# Mutating a nanobody against a ferredoxin

The target is the ferredoxin component of dicamba O-demethylase from Stenotrophomonas maltophilia.

Target sequence: MPQITVVNQSGEESSVEASEGRTLMEVIRDSGFDELLALCGGCCSCATCHVHIDPAFMDKLPEMSEDENDLLDSSDHRNEYSRLSCQIPVTGALEGIKVTIAQED

Starting nanobody, numbered sequentially rather than by an antibody scheme: EVQLLESGGGEVQPGGSLRLSCAASGFTLSSYNMSWYRQAPGKQREWVSVILFLGNTYYAESVKGRFTISRDNAKNTLYLQMSSLRAEDTAVYYCARHDFGGGSPDDLSWGQGTLVTVKP

All structures and binding outcomes here are computed predictions, untested by experiment.

## Trial 1

Binder N33 hydrogen-bonds to the target's C86 backbone, F100 rests against target M25 and G41, and S104 grazes target D30. Is the N33I/F100Q/S104R variant predicted to lose affinity?

Yes, predicted affinity falls sharply. No reliable binding arrangement emerges. Isoleucine cannot make the side-chain hydrogen bond, which may contribute, but the three effects cannot be separated.

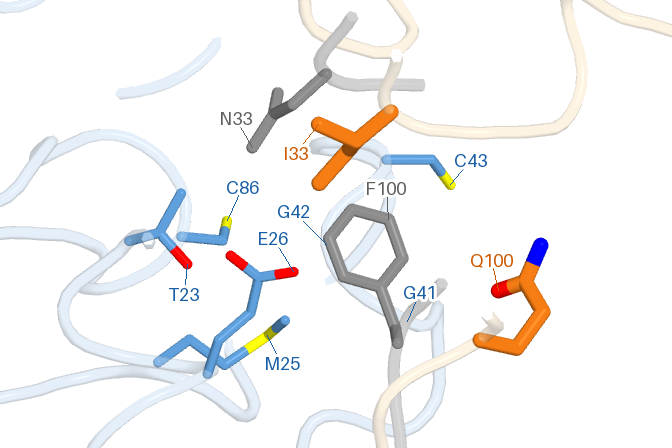
F100Q and N33I near target M25, G41 and C86, with old side chains gray, new ones orange and target residues blue. Each close-up shows one of several predicted models, with close polar atoms joined by dashes; some don't hold up in repeat predictions, and the text doesn't count them.

## Trial 2

Binder Y58 lies against target P62 and P89, while G102 has no consistent partner. How would you describe the predicted impact of Y58Q and G102H on binding?

Positive, most likely, and both carry forward into the running best. Q58 contacts target P89 and T91, while H102 meets target G41 and hydrogen-bonds to its backbone. Histidine offers a polar side chain where glycine had none, a plausible benefit, though either mutation could be responsible.

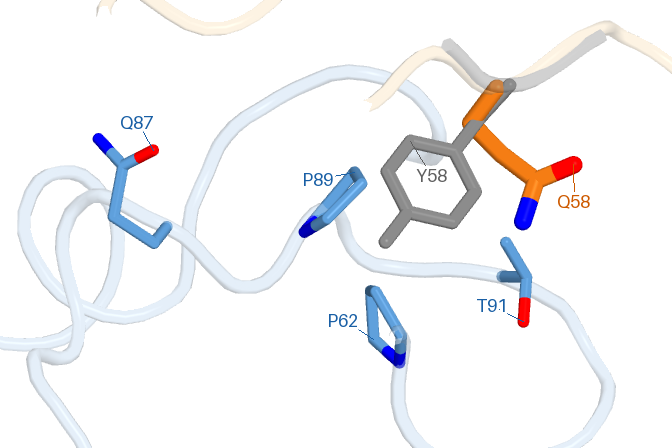
Y58Q beside target P62, P89 and T91.

## Trial 3

Binder S31 brushes target G42 and C43, while N33 and H102 hydrogen-bond to the target backbone at C86 and G41, respectively. Would S31G/N33D/H102S be expected to bind better or worse than the running best?

Worse, by prediction. G31 and D33 make only glancing contacts, and S102 has no lasting partner. Losing both backbone hydrogen bonds probably outweighs a new salt bridge between binder D106 and target R22.

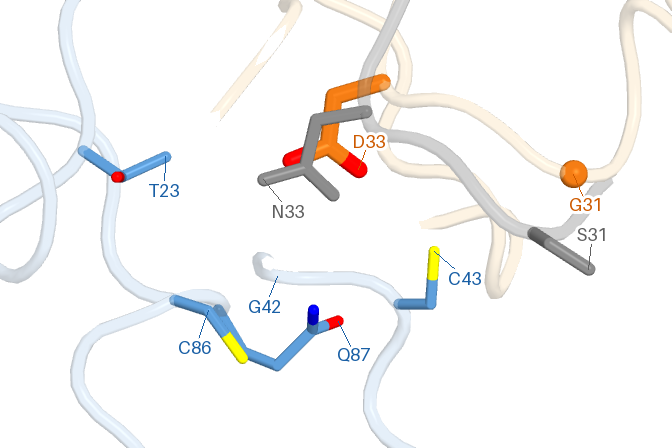
N33D and S31G near target G42, C43 and C86.

## Trial 4

Binder H98 presses against target E26 and hydrogen-bonds to it. Binder D107 forms a salt bridge with target R22 but sits near the target's similarly charged D30. Does H98A/D107L show enhanced predicted affinity?

No, it is greatly diminished, and the complex cannot be modelled with confidence. Both replacements are nonpolar, so the likely cost is leaving charged target residues without polar partners.

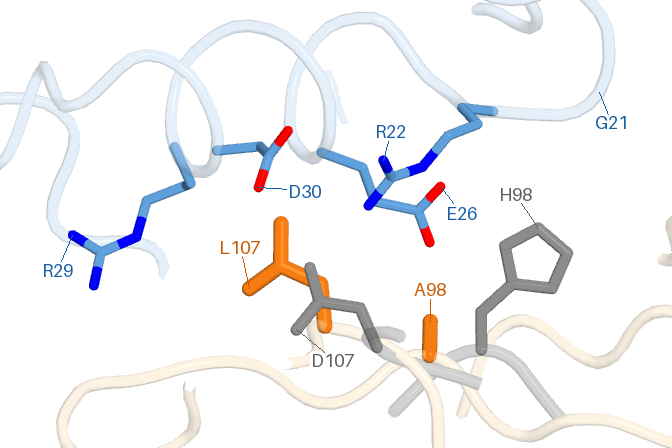
D107L and H98A near target R22, E26 and D30.

## Trial 5

Binder F100 now lies against target E26, R29 and D30, while H102 bonds to the target's G41 backbone. What would you expect F100H and H102E to do to binding strength, if anything?

Probably nothing: the prediction is about the same, and the running best stays. E102 has no stable contact, but H100 touches target M25 and G41 and takes over the backbone hydrogen bond. One loop position seems to compensate for the other.

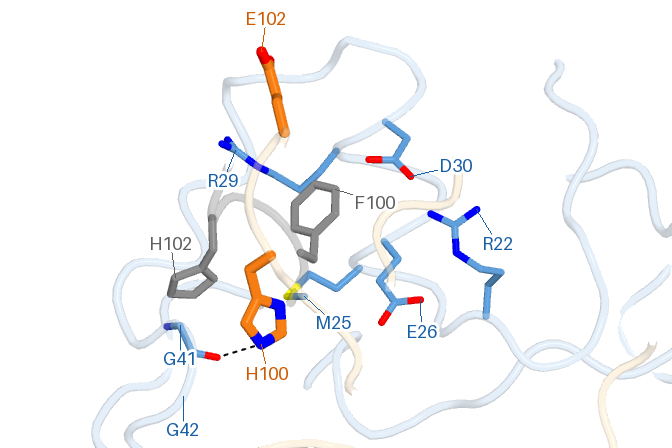
F100H and H102E near target M25, E26 and G41.

## Trial 6

Binder L52 contacts target Q87 and P89, F100 meets target E26, R29 and D30, and H102 bonds to target G41. Is L52I/F100H/H102A predicted to lose affinity?

Yes, modelled affinity drops. I52 keeps the same partners, H100 rests on target G41 and C43, and A102 skims target R29. This time neither loop position bonds to the G41 backbone, which may explain the difference from trial 5, although L52I could also contribute.

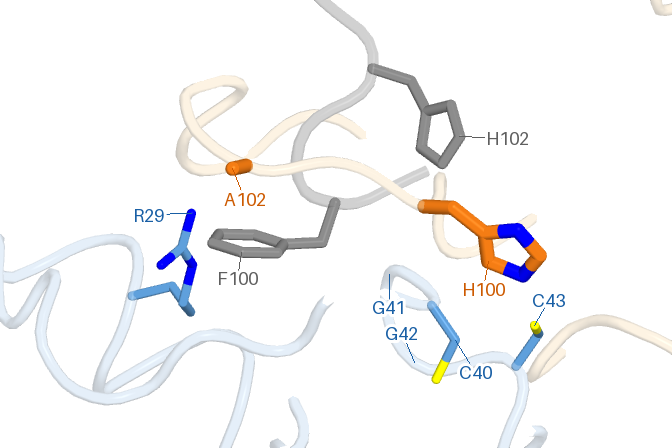
F100H and H102A near target R29, G41 and C43, with the old binder laid onto the new pose.

## Trial 7

Binder F53 sits against target C86 and Q87, and H98 both contacts and hydrogen-bonds to target E26. How would you describe the expected impact of F53V and H98N on binding?

Negative, most likely. The smaller V53 only grazes target G42 and C43, while N98 keeps the hydrogen bond but loses the packing. Binder N33 also loses its bond to target C86. The larger rings may supply a fit that hydrogen bonding alone cannot replace.

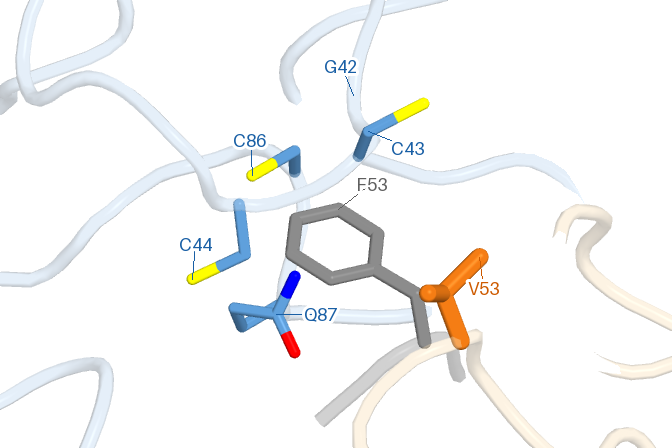
F53V among target G42, C43, C86 and Q87.

## Trial 8

Binder S31 brushes target G42 and C43, Q58 contacts target P89 and T91, and D107 pairs with target R22 close to target D30. Would S31L/Q58M/D107Q be expected to bind better or worse than the running best?

Better, by prediction, and all three carry forward. M58 rests on target P62 and P89, L31 hardly reaches target G42, and Q107 has no regular partner. Methionine plausibly suits the nonpolar proline rings, and relieving repulsion from D30 may offset the lost salt bridge.

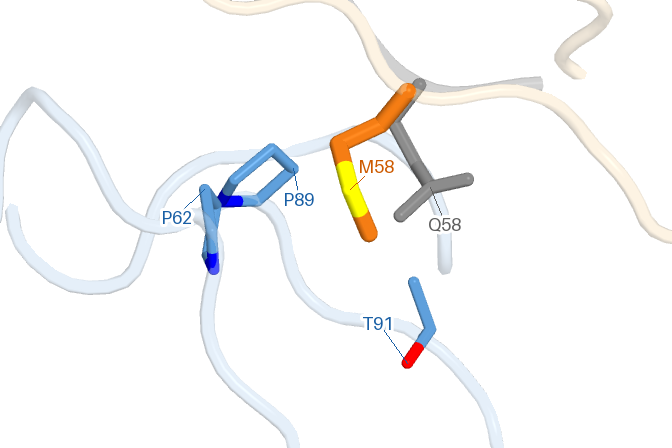
Q58M beside target P62, P89 and T91.

## Trial 9

Binder M58 lies on target P62 and P89, while L31 and P105 lightly touch target G42 and D30, respectively. Does L31I/M58Y/P105G show enhanced predicted affinity?

No, it is much diminished, with no dependable pose to inspect. Replacing rigid proline with glycine may loosen the binder's CDR3 loop. Tyrosine at 58 is accommodated in the starting design, so it is hard to blame alone.

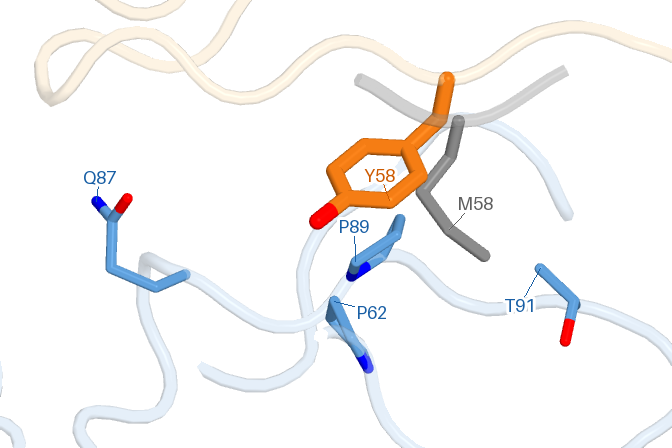
M58Y near target P62, Q87 and P89.

## Trial 10

Binder F100 now rests on target M25 and G41, and Q107 has no consistent contact. What would you expect F100L and Q107R to do to binding strength?

The prediction is that they weaken it greatly. L100 keeps both partners, R107 grazes target R22, and binder L54 loses a backbone hydrogen bond to target Q87. Bringing two arginines together may be unfavorable, but the contacts do not clearly explain so large a loss.

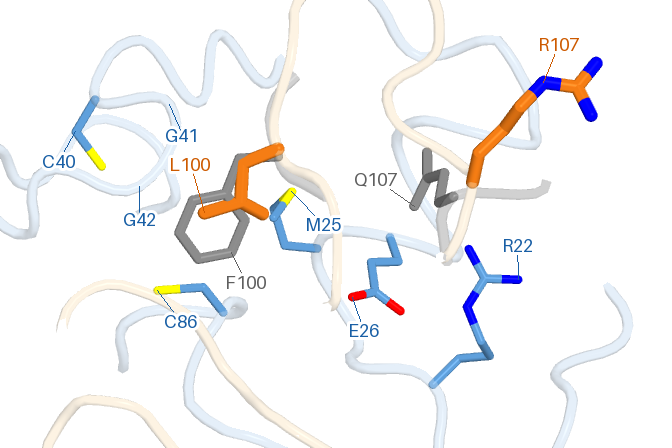
F100L and Q107R near target R22, M25 and G41.

## Trial 11

Binder L52 contacts target Q87 and P89. Binder L54 meets target D67, E68 and Q87, with a backbone hydrogen bond to Q87. Is L52F/L54F predicted to lose affinity?

No, it gains predicted affinity and becomes the running best. The binder shifts: F52 spans target G21, R22, T23 and P89, while F54 covers target Q87 and P89. Binder N33 switches its hydrogen bond from target C86 to E26. The broad aromatic rings probably fit this surface better in the new orientation.

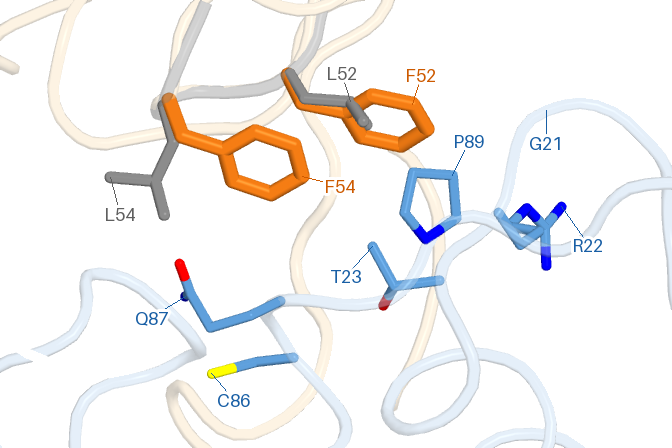
L52F and L54F near target G21, R22, T23, Q87 and P89, with the old binder laid onto the new pose.

## Trial 12

Binder N33 now bonds to target E26, and M58 only skims target P89, V90 and T91. How would you describe the predicted impact of N33D and M58Y on binding?

Strongly negative, most likely, and no trustworthy complex emerges. Aspartate replaces a hydrogen-bond donor with a negative charge beside E26, a plausible cause, though the tyrosine may share responsibility.

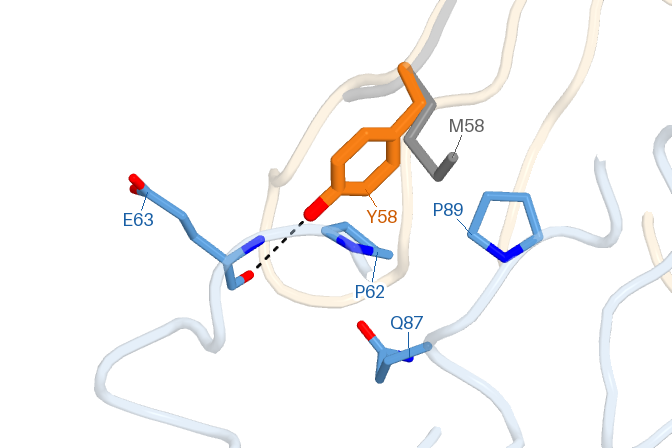
M58Y near target P62, E63 and P89, with the old binder laid onto the new pose.

## Trial 13

Binder F52 covers target G21, R22, T23 and P89, while G101 brushes target R29, L37, A38 and G41. Would F52I/G101H be expected to bind better or worse than the running best?

Far worse, by prediction. The pose moves, I52 contacts target Q87 and P89, and H101 merely grazes target R29. Binder N33 returns from target E26 to C86. This suggests that the ring at 52 supports the newer orientation, although G101H may also disturb it.

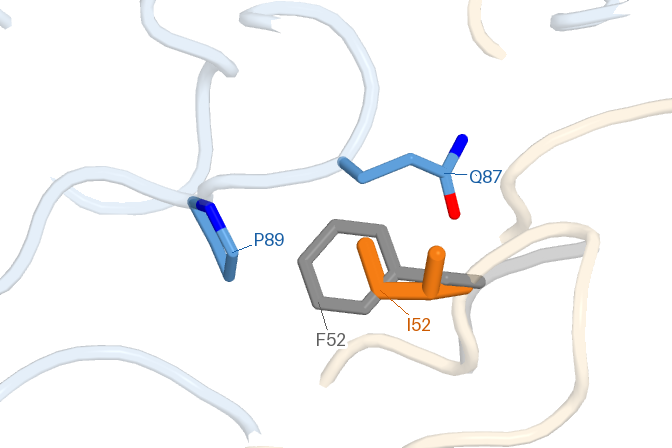
F52I beside target Q87 and P89, with the old binder laid onto the new pose.

## Trial 14

Binder H102 now has no lasting contact, while D106 forms a salt bridge with target R29 near the target's acidic D34. Does H102Q/D106W show enhanced predicted affinity?

No, it is sharply diminished. Q102 finds no steady partner. The binder shifts, and W106 lies against target M25, R29 and A38, with backbone hydrogen bonds to target R22 and D30. These contacts apparently cannot make up for losing the salt bridge and the bond from binder N33 to target E26.

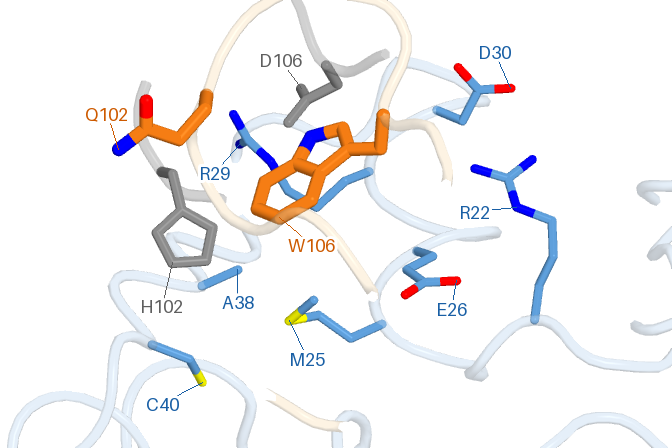
D106W and H102Q near target R22, M25, R29 and D30.

## Trial 15

Binder F52 spans target G21 to T23 and P89, F100 contacts target R22, M25, E26 and D30, and D106 pairs with target R29. What would you expect F52Y, F100V and D106K to do to binding strength?

They are predicted to weaken it severely, leaving no credible pose. Lysine may repel R29, valine offers less packing surface, and tyrosine adds a hydroxyl that may not fit. Their individual effects remain unknown.

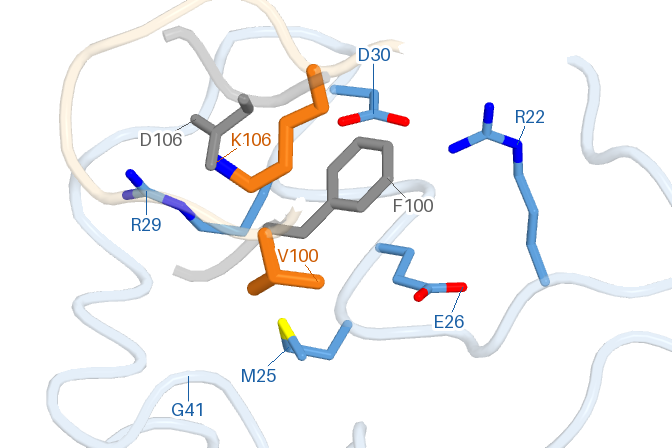
F100V and D106K near target M25, E26, R29 and D30.

## What the predictions favor

The overall best design comes from trial 11: EVQLLESGGGEVQPGGSLRLSCAASGFTLSLYNMSWYRQAPGKQREWVSVIFFFGNTMYAESVKGRFTISRDNAKNTLYLQMSSLRAEDTAVYYCARHDFGHGSPDQLSWGQGTLVTVKP

It carries S31L, L52F, L54F, Y58M, G102H and D107Q. Its predicted binding is far better than the starting design's, with moderate confidence in the interface.

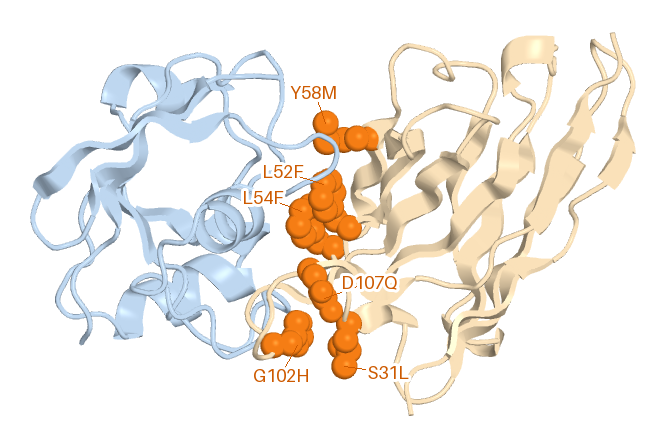
The final complex, with the target pale blue, the binder pale orange and side chains that differ from the start as orange spheres.

The predictions favor phenylalanines at binder positions 52, 53 and 54, together covering target G21 to T23, G42 to C44, Q87 and P89. Binder W47 and V50 add packing around target G21, and F100 covers target R22, M25, E26 and D30. Histidine at 100 is tolerated in one earlier combination.

Target E26 is best served by hydrogen-bond donors at binder 33 and 98, here asparagine and histidine, and target R29 by an acidic residue at binder 106. Binder 107 can be neutral and polar.

Because every trial combines mutations, the cautions are tentative. The predictions disfavor aspartate or isoleucine at binder 33, smaller side chains at 52, 53 and 98, aliphatic residues at 100, glycine at 105, and tryptophan or lysine at 106.